# Reading a Nanobody Interface on MopA, Edit by Edit

The target is MopA, a molybdenum-pterin-binding protein from bacteria. The binder is a nanobody.

Target sequence: MDIKFELRYKIWLDRNGKAFGDGPLELLKNIEKNGSLSKAAKEMNMSYSQAWNLLNTIEKRLGIKLVVSKAGGENGGGSEVTDEAKALMKKYEEFREKVDNSLCSIFNEIFN

Starting binder sequence: QVQLQESGGGLVQAGGSLRLSCAASGSTSSILLIGWYRQAPGKEREQVAGINNDGNTFYADSVKGRFTISRDNDTVYLQMNSLKPEDTAVYYCAAQTRVGRGRISGFDYWGQGTQVTVSS

The two are predicted to dock like this:
């Protein structure tokens, strides 16, 4: 075939609705990096309210806490990613890597 | 940006062996799969073999059992045994990359090619 394709797809983990995916992963990584939900939301072009609602929704669906508040220090309090969240993030990253590798192989077997 | 460089081509008698190398440099962490392709004069470029990051391989039917693809870090090898005159071609390596969340490129990066000539 002379037609050239790029592959695009969406995938998420469902538990009574979307419970985890690429967006939540990125938000948690940015919270871990910045120590702040507000700064993490800003980096993702989300309002604080949008980021907070996303976290509350997925925490409810997962039945675990992903982020906890830290008591105030210089410039007030911050946010911390829980150990449960870090474990889920690591598993999800591994899952996504294997998905990308597999899709790349399947796509080549069929379209190339 | 990814750069690919082939080496190991040459002239060999039928039944002989060659090993091609594809060295990747640049933004190699984005590479998901490296494939080998070949093109004989007057023919369309055809897939020969490929290897993904998990070590999963695939081969064209015409080379199964004779060619073996392998990977060592950022270098991919194509071991070519029991060569036939029909294997004469310019061999290219090419890469697919992760270009975003849920986005995998086509083969956007190609080497310059290495000539393999198998004499009767």
């Amino acid at each position: 075939m002379d037609i050239k394709f790029e592959l695009r797809y969406k995938i998420w983990l469902d538990r009574n609705g979307k419970a985890f995916g690429d967006g939540p992963l990125e938000l948690l990584k940015n919270i871990e990096k910045n120590g702040s939900l507000s700064k993490a939301a800003k980096e993702m072009n989300m309002s604080y309210s949008q980021a907070w609602n996303l976290l509350n929704t997925i925490e409810k669906r997962l039945g675990i806490k992903l982020v906890v508040s830290k008591a105030g220090g210089e410039n007030g309090g911050g946010s911390e990613v829980t150990d449960e969240a870090k474990a889920l993030m690591k598993k999800y990253e591994e899952f996504r890597e294997k998905v990308d590798n597999s899709l790349c192989s399947i796509f080549n077997e069929i379209f190339n | 940006q990814v750069q690919l460089q082939e080496s190991g081509g040459g002239l060999v008698q039928a039944g002989g062996s060659l090993r091609l190398s594809c060295a990747a440099s640049g933004s190699t962490s984005s590479i998901l799969l490296i494939g080998w392709y070949r093109q004989a004069p007057g023919k369309e470029r055809e897939q020969v073999a490929g290897i993904n990051n998990d070590g999963n391989t695939f081969y064209a039917d015409s080379v199964k059992g004779r060619f073996t693809i392998s990977r060592d870090n950022d270098t991919v090898y194509l071991q070519m045994n029991s060569l036939k005159p029909e294997d004469t071609a310019v061999y290219y390596c090419a890469a697919q990359t992760r270009v975003g969340r849920g986005r995998i490129s086509g083969f956007d990066y190609w080497g310059q090619g290495t000539q393999v000539t198998v004499s009767s």

Residues are numbered straight along each chain. All the structures and binding outcomes here are computed, not measured: they are predictions from a structure model, presumably reasonable guesses.

The site on the target has three parts: a loop from K4 to Y9, a helical patch around D22 and E26, and a helix running from about R96 to N108, with N112 just beyond. In the starting model, the binder's CDR1 leucines, L32 and L33, lie against the target's C104, and L32 also reaches D100. In CDR2, N52 and D54 hydrogen-bond with N101, and F58 rests on N108. CDR3 covers the most ground: R98 pairs with D100, R101 with E26 and R103 with E6, while I104 sits between the target's loop and its long helix.

Each mutant below is built on the template, meaning the best design so far. Try to guess each answer before reading on.

## 1. N53Y + I104V

If we introduced N53Y + I104V, should we expect the binder to improve? In the template, N53 in CDR2 only grazes the target's E97 and N101. I104 in CDR3 shares a backbone-to-backbone hydrogen bond with L7 and nestles against L7, D100 and C104.

No, expect a steep decline. The template stays as it was. The model no longer places either new side chain clearly, so there are no new contacts to read. Valine is smaller than isoleucine and may fill the space at 104 less well, but the tyrosine arrived with it, and the two effects can't be separated.

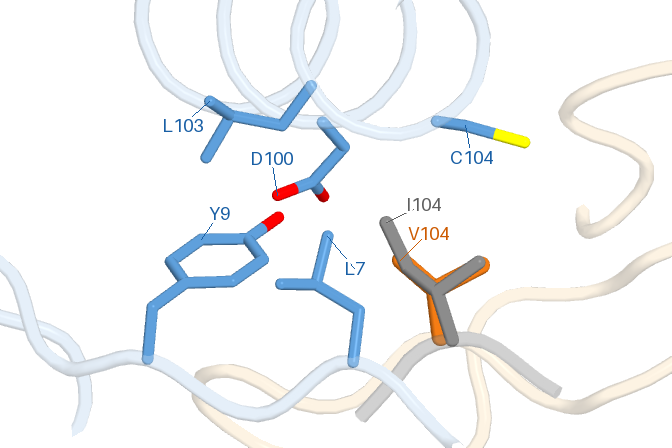
I104V in close-up, with the old side chain gray, the new one orange and the target's L7, Y9, D100, L103 and C104 blue. Each close-up shows one of several predicted models, with close polar atoms joined by dashes; the discussion ignores those that don't recur across predictions.

## 2. F107N

Is this binder improved by F107N? F107 is near the end of CDR3, where its aromatic ring lies against the target's N108 and N112.

It appears so: the mutant is predicted to bind better, and F107N is carried into the template. N107 touches N108 and N112 only lightly. Elsewhere, Q96 now rests on the target's N108, and I104 reaches Y9 and L103. A likely reason is polarity, since asparagine may suit two polar asparagines better than a greasy ring does.

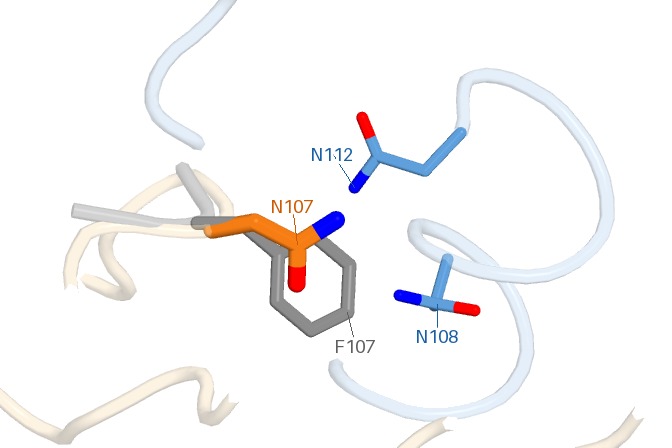
F107N in close-up, with the target's N108 and N112.

## 3. I104A

Any binding benefit from I104A? In the current template, I104 keeps its backbone hydrogen bond with L7 and lies against the target's L7, Y9, L103 and C104.

None. It's a serious liability, with binding predicted to be far worse, and the template is unchanged. The model finds no dependable position for A104. This edit came alone, so the drop belongs to it. Alanine lacks most of isoleucine's greasy bulk, which probably leaves the space between loop and helix poorly filled.

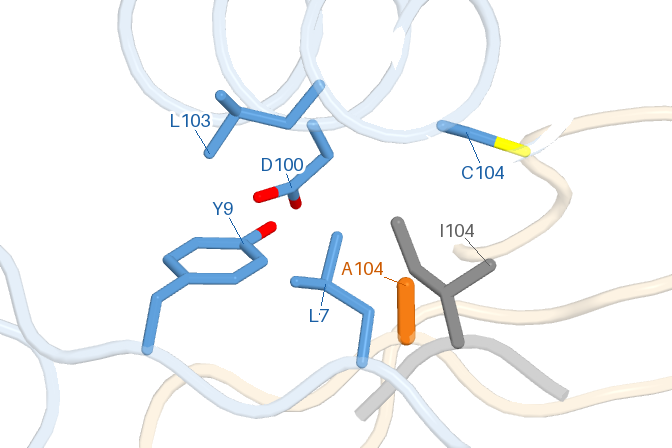
I104A in close-up, with the target's L7, Y9, D100, L103 and C104.

## 4. R101S

Could R101S weaken the interaction with the target? R101, in CDR3, forms a salt bridge with the target's E26. It also lies against D22 and hydrogen-bonds to that residue's backbone.

Unlikely; predicted binding should stay similar, and the template keeps its arginine. S101 still hydrogen-bonds to D22, though the salt bridge to E26 is gone and I104 no longer touches Y9. Some contact with D22 may be enough here, which would make the charge pair with E26 less important than it looks.

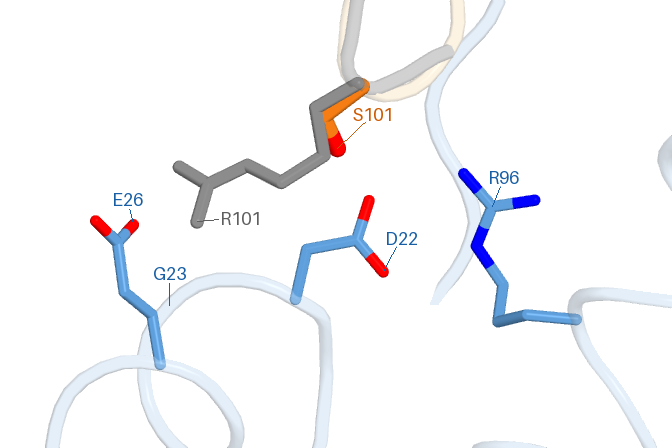
R101S in close-up, with the target's D22, G23, E26 and R96.

## 5. F58N + Q96M

If we introduced F58N + Q96M, should we expect the binder to improve? F58, in CDR2, rests on the target's N108. Q96, at the start of CDR3, lies against C104 and N108 and hydrogen-bonds to N108.

Yes, improvement is expected, and both edits join the template. N58 makes only slight contact with N108. M96 gives up the hydrogen bond but touches C104, F107 and N108, while I104 loses Y9 and L103. Methionine's flexible, greasy side chain plausibly suits C104 and F107, but the edits came as a pair, so neither can claim the gain.

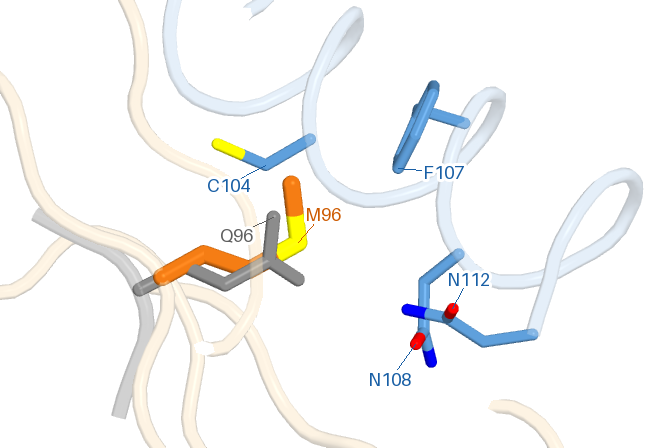
Q96M in close-up, with the target's C104, F107, N108 and N112.

## 6. N56V

Is this binder improved by N56V? N56 sits in CDR2 and makes only slight contact with the target's S105.

It appears not; predicted binding hardly changes, and the template keeps N56. V56 touches S105 just as lightly. A side chain at the fringe of the interface probably has little influence, whether it is polar or greasy.

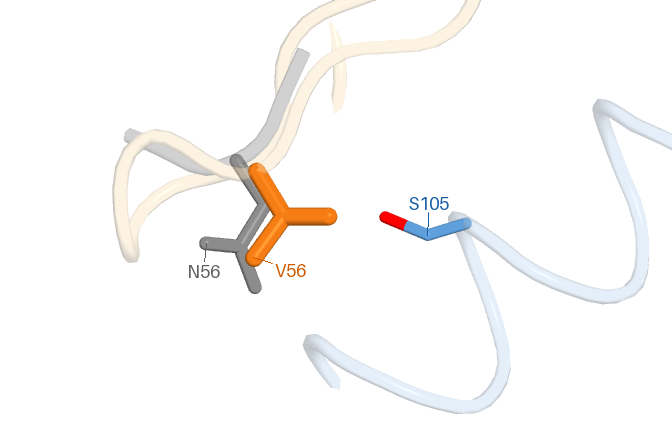
N56V in close-up, with the target's S105.

## 7. N58M

Any binding benefit from N58M? N58 is the CDR2 asparagine brought in earlier, and its contact with the target's N108 is slight.

Yes, a predicted benefit, and M58 enters the template. The contacts don't explain it. M58 touches N108 no more firmly than N58 did, while Y37 loses a hydrogen bond to N108 and N52 no longer lies against N101. Methionine is longer and greasier than asparagine, which may help in ways a list of contacts misses.

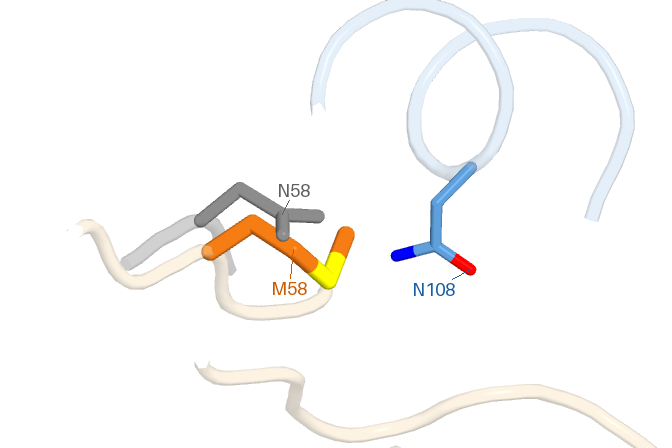
N58M in close-up, with the target's N108.

## 8. L33V + I104L

Could L33V + I104L weaken the interaction with the target? L33, in CDR1, lies against the target's C104, S105 and N108. I104 holds its backbone hydrogen bond with L7 and touches L7, D100 and C104.

Yes, it likely weakens it a great deal, and the template stands. Neither new residue has a trustworthy placement in the model. Leucine is the same size as isoleucine but branches differently, so shape may matter at 104. Valine is also smaller than leucine at 33, and the pair leaves the blame shared.

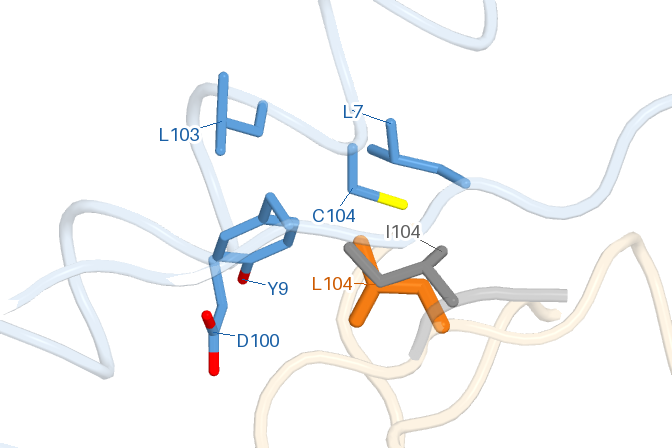
I104L in close-up, with the target's L7, Y9, D100, L103 and C104.

## 9. I104F

If we introduced I104F, should we expect the binder to improve? I104 is still joined to L7 through the backbone and still in contact with the target's L7, D100 and C104.

No, expect a sharp decline; the template keeps isoleucine. Surprisingly, F104 retains the hydrogen bond with L7 and touches Y9 and L103 as well as the old partners. L32, however, loses its contact with D100. The contacts at 104 alone would not predict this result. The larger, flat ring may simply be a poor fit where isoleucine sits.

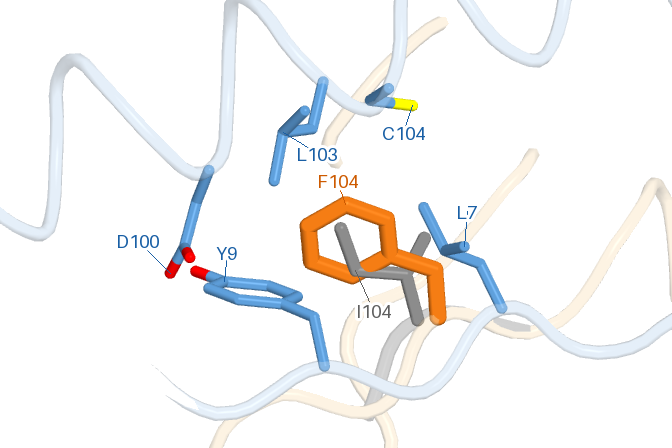
I104F in close-up, with the target's L7, Y9, D100, L103 and C104.

## 10. L32I

Is this binder improved by L32I? L32, in CDR1, lies against the target's D100 and C104.

It appears not; no meaningful change is predicted, and L32 remains in the template. I32 keeps both contacts and adds N101. Around it, I104 gains Y9 but loses D100, and L33 loses S105. Leucine and isoleucine are equally large and greasy, which probably explains why the swap matters so little.

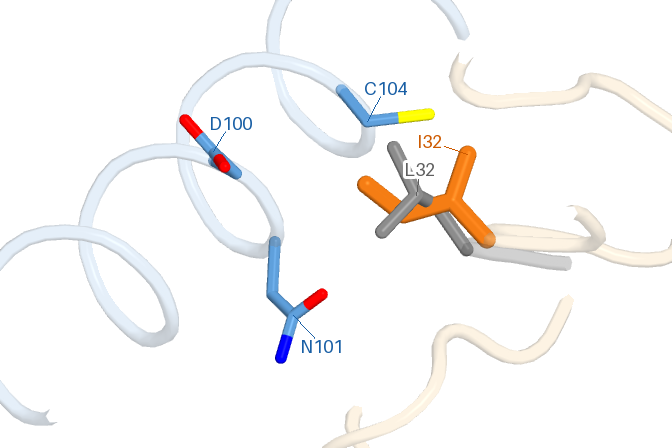
L32I in close-up, with the target's D100, N101 and C104.

## 11. R101Y + G102Y

Any binding benefit from R101Y + G102Y? R101 lies against the target's D22 and pairs with E26. Its neighbor G102 shares a backbone-to-backbone hydrogen bond with Y9.

None. It's a marked liability in the prediction, and the template is kept. Y101 touches D22, L25 and E26, and its backbone hydrogen-bonds to R96. Y102 keeps the backbone bond with Y9. Contacts are therefore plentiful, and they don't account for the fall. Two bulky rings side by side may crowd this stretch, but the mutant can't show which one does the harm.

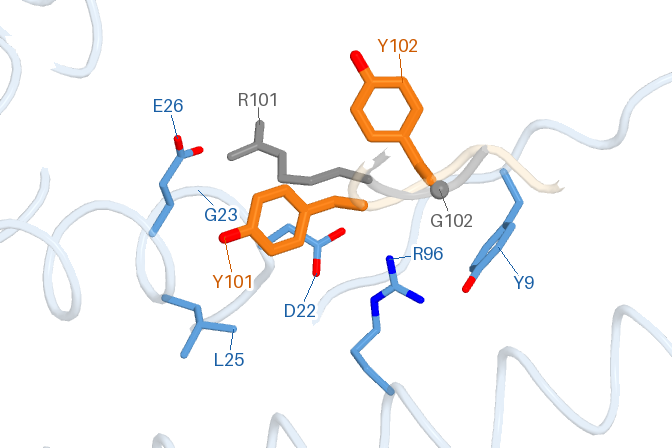
R101Y + G102Y in close-up, with the target's Y9, D22, G23, L25, E26 and R96.

## 12. R98S

Could R98S weaken the interaction with the target? R98, in CDR3, lies against the target's D100 and forms a salt bridge with it.

Yes, it likely weakens it severely, so the template retains R98. S98 has no lasting contact with the target. Serine is short and uncharged, so the most likely reason is the loss of the positive charge that answers D100.

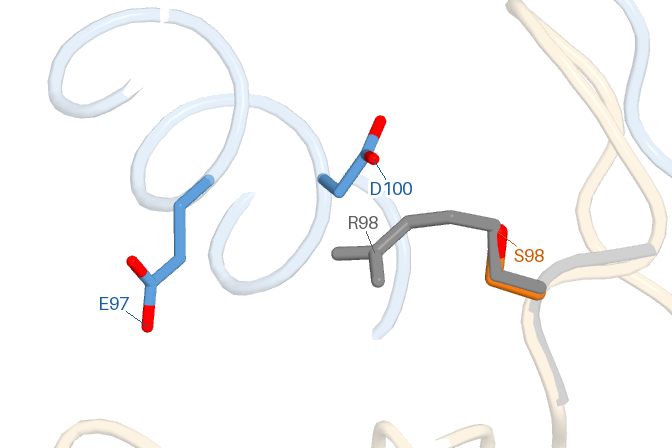
R98S in close-up, with the target's E97 and D100.

## 13. V99P

If we introduced V99P, should we expect the binder to improve? V99 sits in CDR3 right after R98 and has no steady contact with the target.

No, expect a large drop; the template is unchanged. The model gives P99 no reliable position. Since V99 itself touches little, the cause is probably indirect: proline is rigid and may disturb the loop that carries R98 and I104.

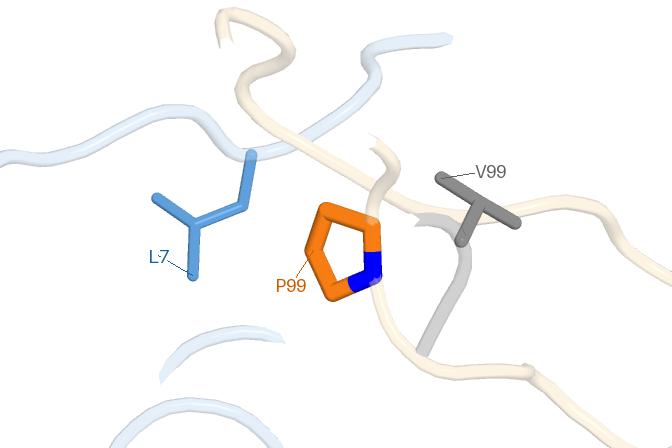
V99P, with the mutant laid onto the earlier design's pose, near the target's L7.

## 14. L33Q + N56S

Is this binder improved by L33Q + N56S? L33 touches the target's C104, S105 and N108, while N56 makes slight contact with S105.

It appears not; predicted binding worsens, and neither edit is kept. Q33 still lies against C104 and hydrogen-bonds to N108, but S56 has no steady contact. Nearby, N52 loses its hydrogen bond to the backbone of N101. Replacing greasy leucine with a polar side chain beside C104 may be the cost, though the serine came along and can't be ruled out.

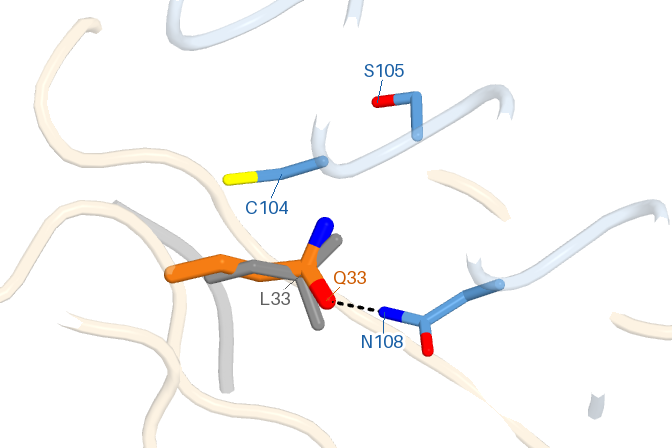
L33Q in close-up, with the target's C104, S105 and N108.

## 15. D108P

Any binding benefit from D108P? D108, at the end of CDR3, forms a salt bridge with the target's K4.

No benefit, no harm, according to the prediction, and D108 stays in the template. P108 merely brushes N112, so the link to K4 is lost. In exchange, D54 forms a salt bridge with K98 and Y37 hydrogen-bonds to N108. These gains may offset the lost charge pair.

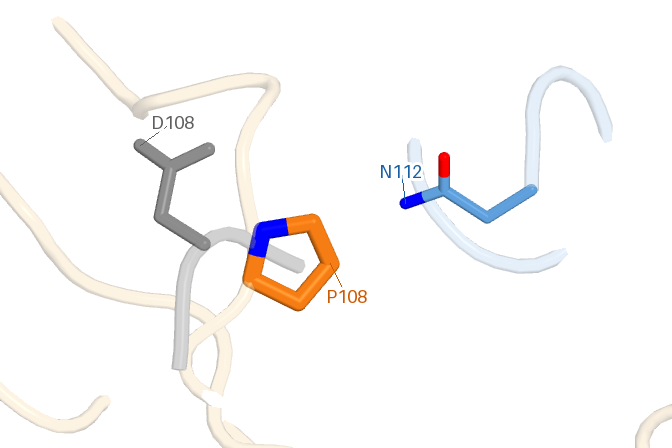
D108P, with the old binder laid onto the new pose, near the target's N112.

## 16. D54G

Could D54G weaken the interaction with the target? D54, in CDR2, hydrogen-bonds to the target's N101 and lies against it.

Unlikely; it should stay similar, and the template keeps D54. G54 has no side chain to make that hydrogen bond and only skims N101. L33 also loses S105, and I104 loses D100. With so little change predicted, the bond to N101 seems to contribute modestly at most.

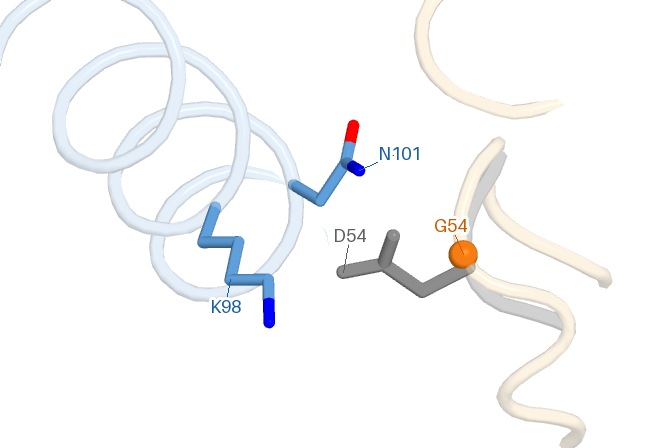
D54G in close-up, with the target's K98 and N101.

## 17. L32F + I104Y

If we introduced L32F + I104Y, should we expect the binder to improve? L32 lies against the target's D100 and C104. I104 touches L7, D100 and C104 and shares the backbone hydrogen bond with L7.

No, expect a severe decline, with the template left alone. Neither aromatic residue is placed with any confidence. Tyrosine is larger than isoleucine and carries a polar group, so it may not fit at 104, but the phenylalanine at 32 could contribute too.

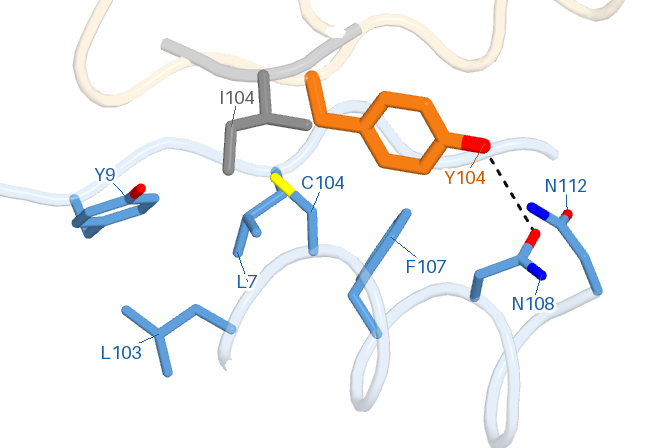
I104Y in close-up, with the target's L7, Y9, L103, C104, F107, N108 and N112.

## 18. M96L + G102R

Is this binder improved by M96L + G102R? M96 lies against the target's C104, F107 and N108, and G102 holds its backbone hydrogen bond with Y9.

It appears not; binding is predicted to be far worse, and the template keeps both residues. L96 touches the same residues as M96 did. R102 keeps the bond with Y9 but brings its positive charge close to K10. That repulsion is a reasonable suspect, though the paired edits leave it unproven.

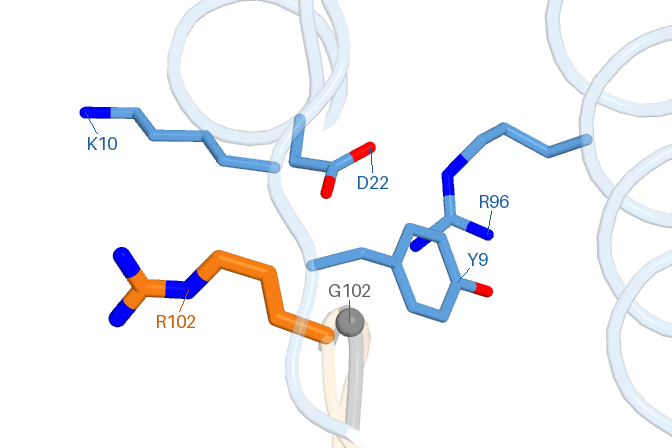
G102R in close-up, with the target's Y9, K10, D22 and R96.

## 19. R101Q

Any binding benefit from R101Q? R101 lies against the target's D22 and forms a salt bridge with E26.

No benefit, no harm is expected, and R101 stays. Q101 still lies against D22 but has no charge to pair with E26. As the salt bridge goes without a predicted penalty, it is probably not essential here.

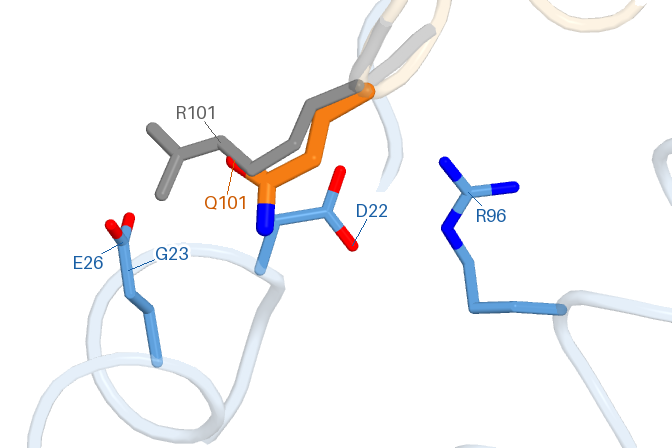
R101Q in close-up, with the target's D22, G23, E26 and R96.

## The best design

The best design overall is the template as it stood after N58M. Compared with the starting binder it carries F58M + Q96M + F107N, and it is predicted to bind far better, with moderate confidence in the modelled interface.

Final binder sequence: QVQLQESGGGLVQAGGSLRLSCAASGSTSSILLIGWYRQAPGKEREQVAGINNDGNTMYADSVKGRFTISRDNDTVYLQMNSLKPEDTAVYYCAAMTRVGRGRISGNDYWGQGTQVTVSS

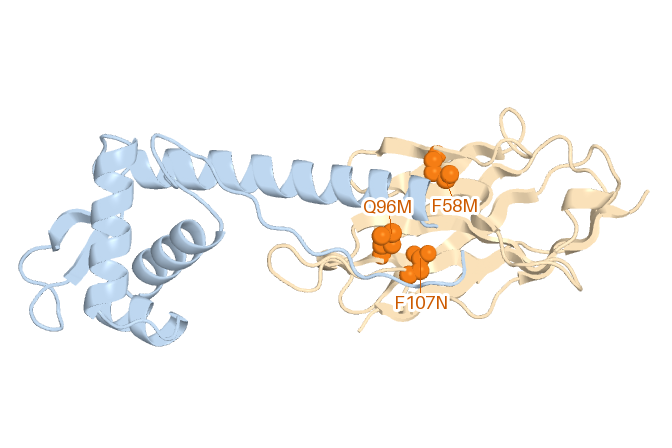
The whole final complex, with the target pale blue, the binder pale orange and the side chains that differ from the start shown as orange spheres.

## What this target wants from a binder

The predictions favor a greasy center with a well-placed positive charge beside it. Position 104 is the most demanding: isoleucine sits between the target's L7 and C104, and every mutant with valine, alanine, leucine, phenylalanine or tyrosine there comes out far worse. Alanine and phenylalanine were tried alone; the others had company. Position 98 appears to want arginine's positive charge to meet D100, since serine there is costly. Position 99 should not be proline.

Around the target's C104, greasy side chains look best. Leucine and isoleucine serve about equally well at 32. Leucine is the safe choice at 33, although both alternatives were tried only in pairs. Methionine at 96 arrived with a gain it shares with another edit. Near N108, methionine at 58 is favored over asparagine, and at 107 polar asparagine is favored over phenylalanine.

Glycine at 102 is best left alone, since tyrosine and arginine there both belonged to pairs that fell badly. Extra positive charge near K10 is a sensible thing to avoid.

Other positions look forgiving. Serine or glutamine at 101, glycine at 54, valine at 56 and proline at 108 change little, even where a salt bridge or hydrogen bond disappears. The broader lesson is that a visible contact isn't always an important one, and that added contacts don't guarantee a better predicted binder.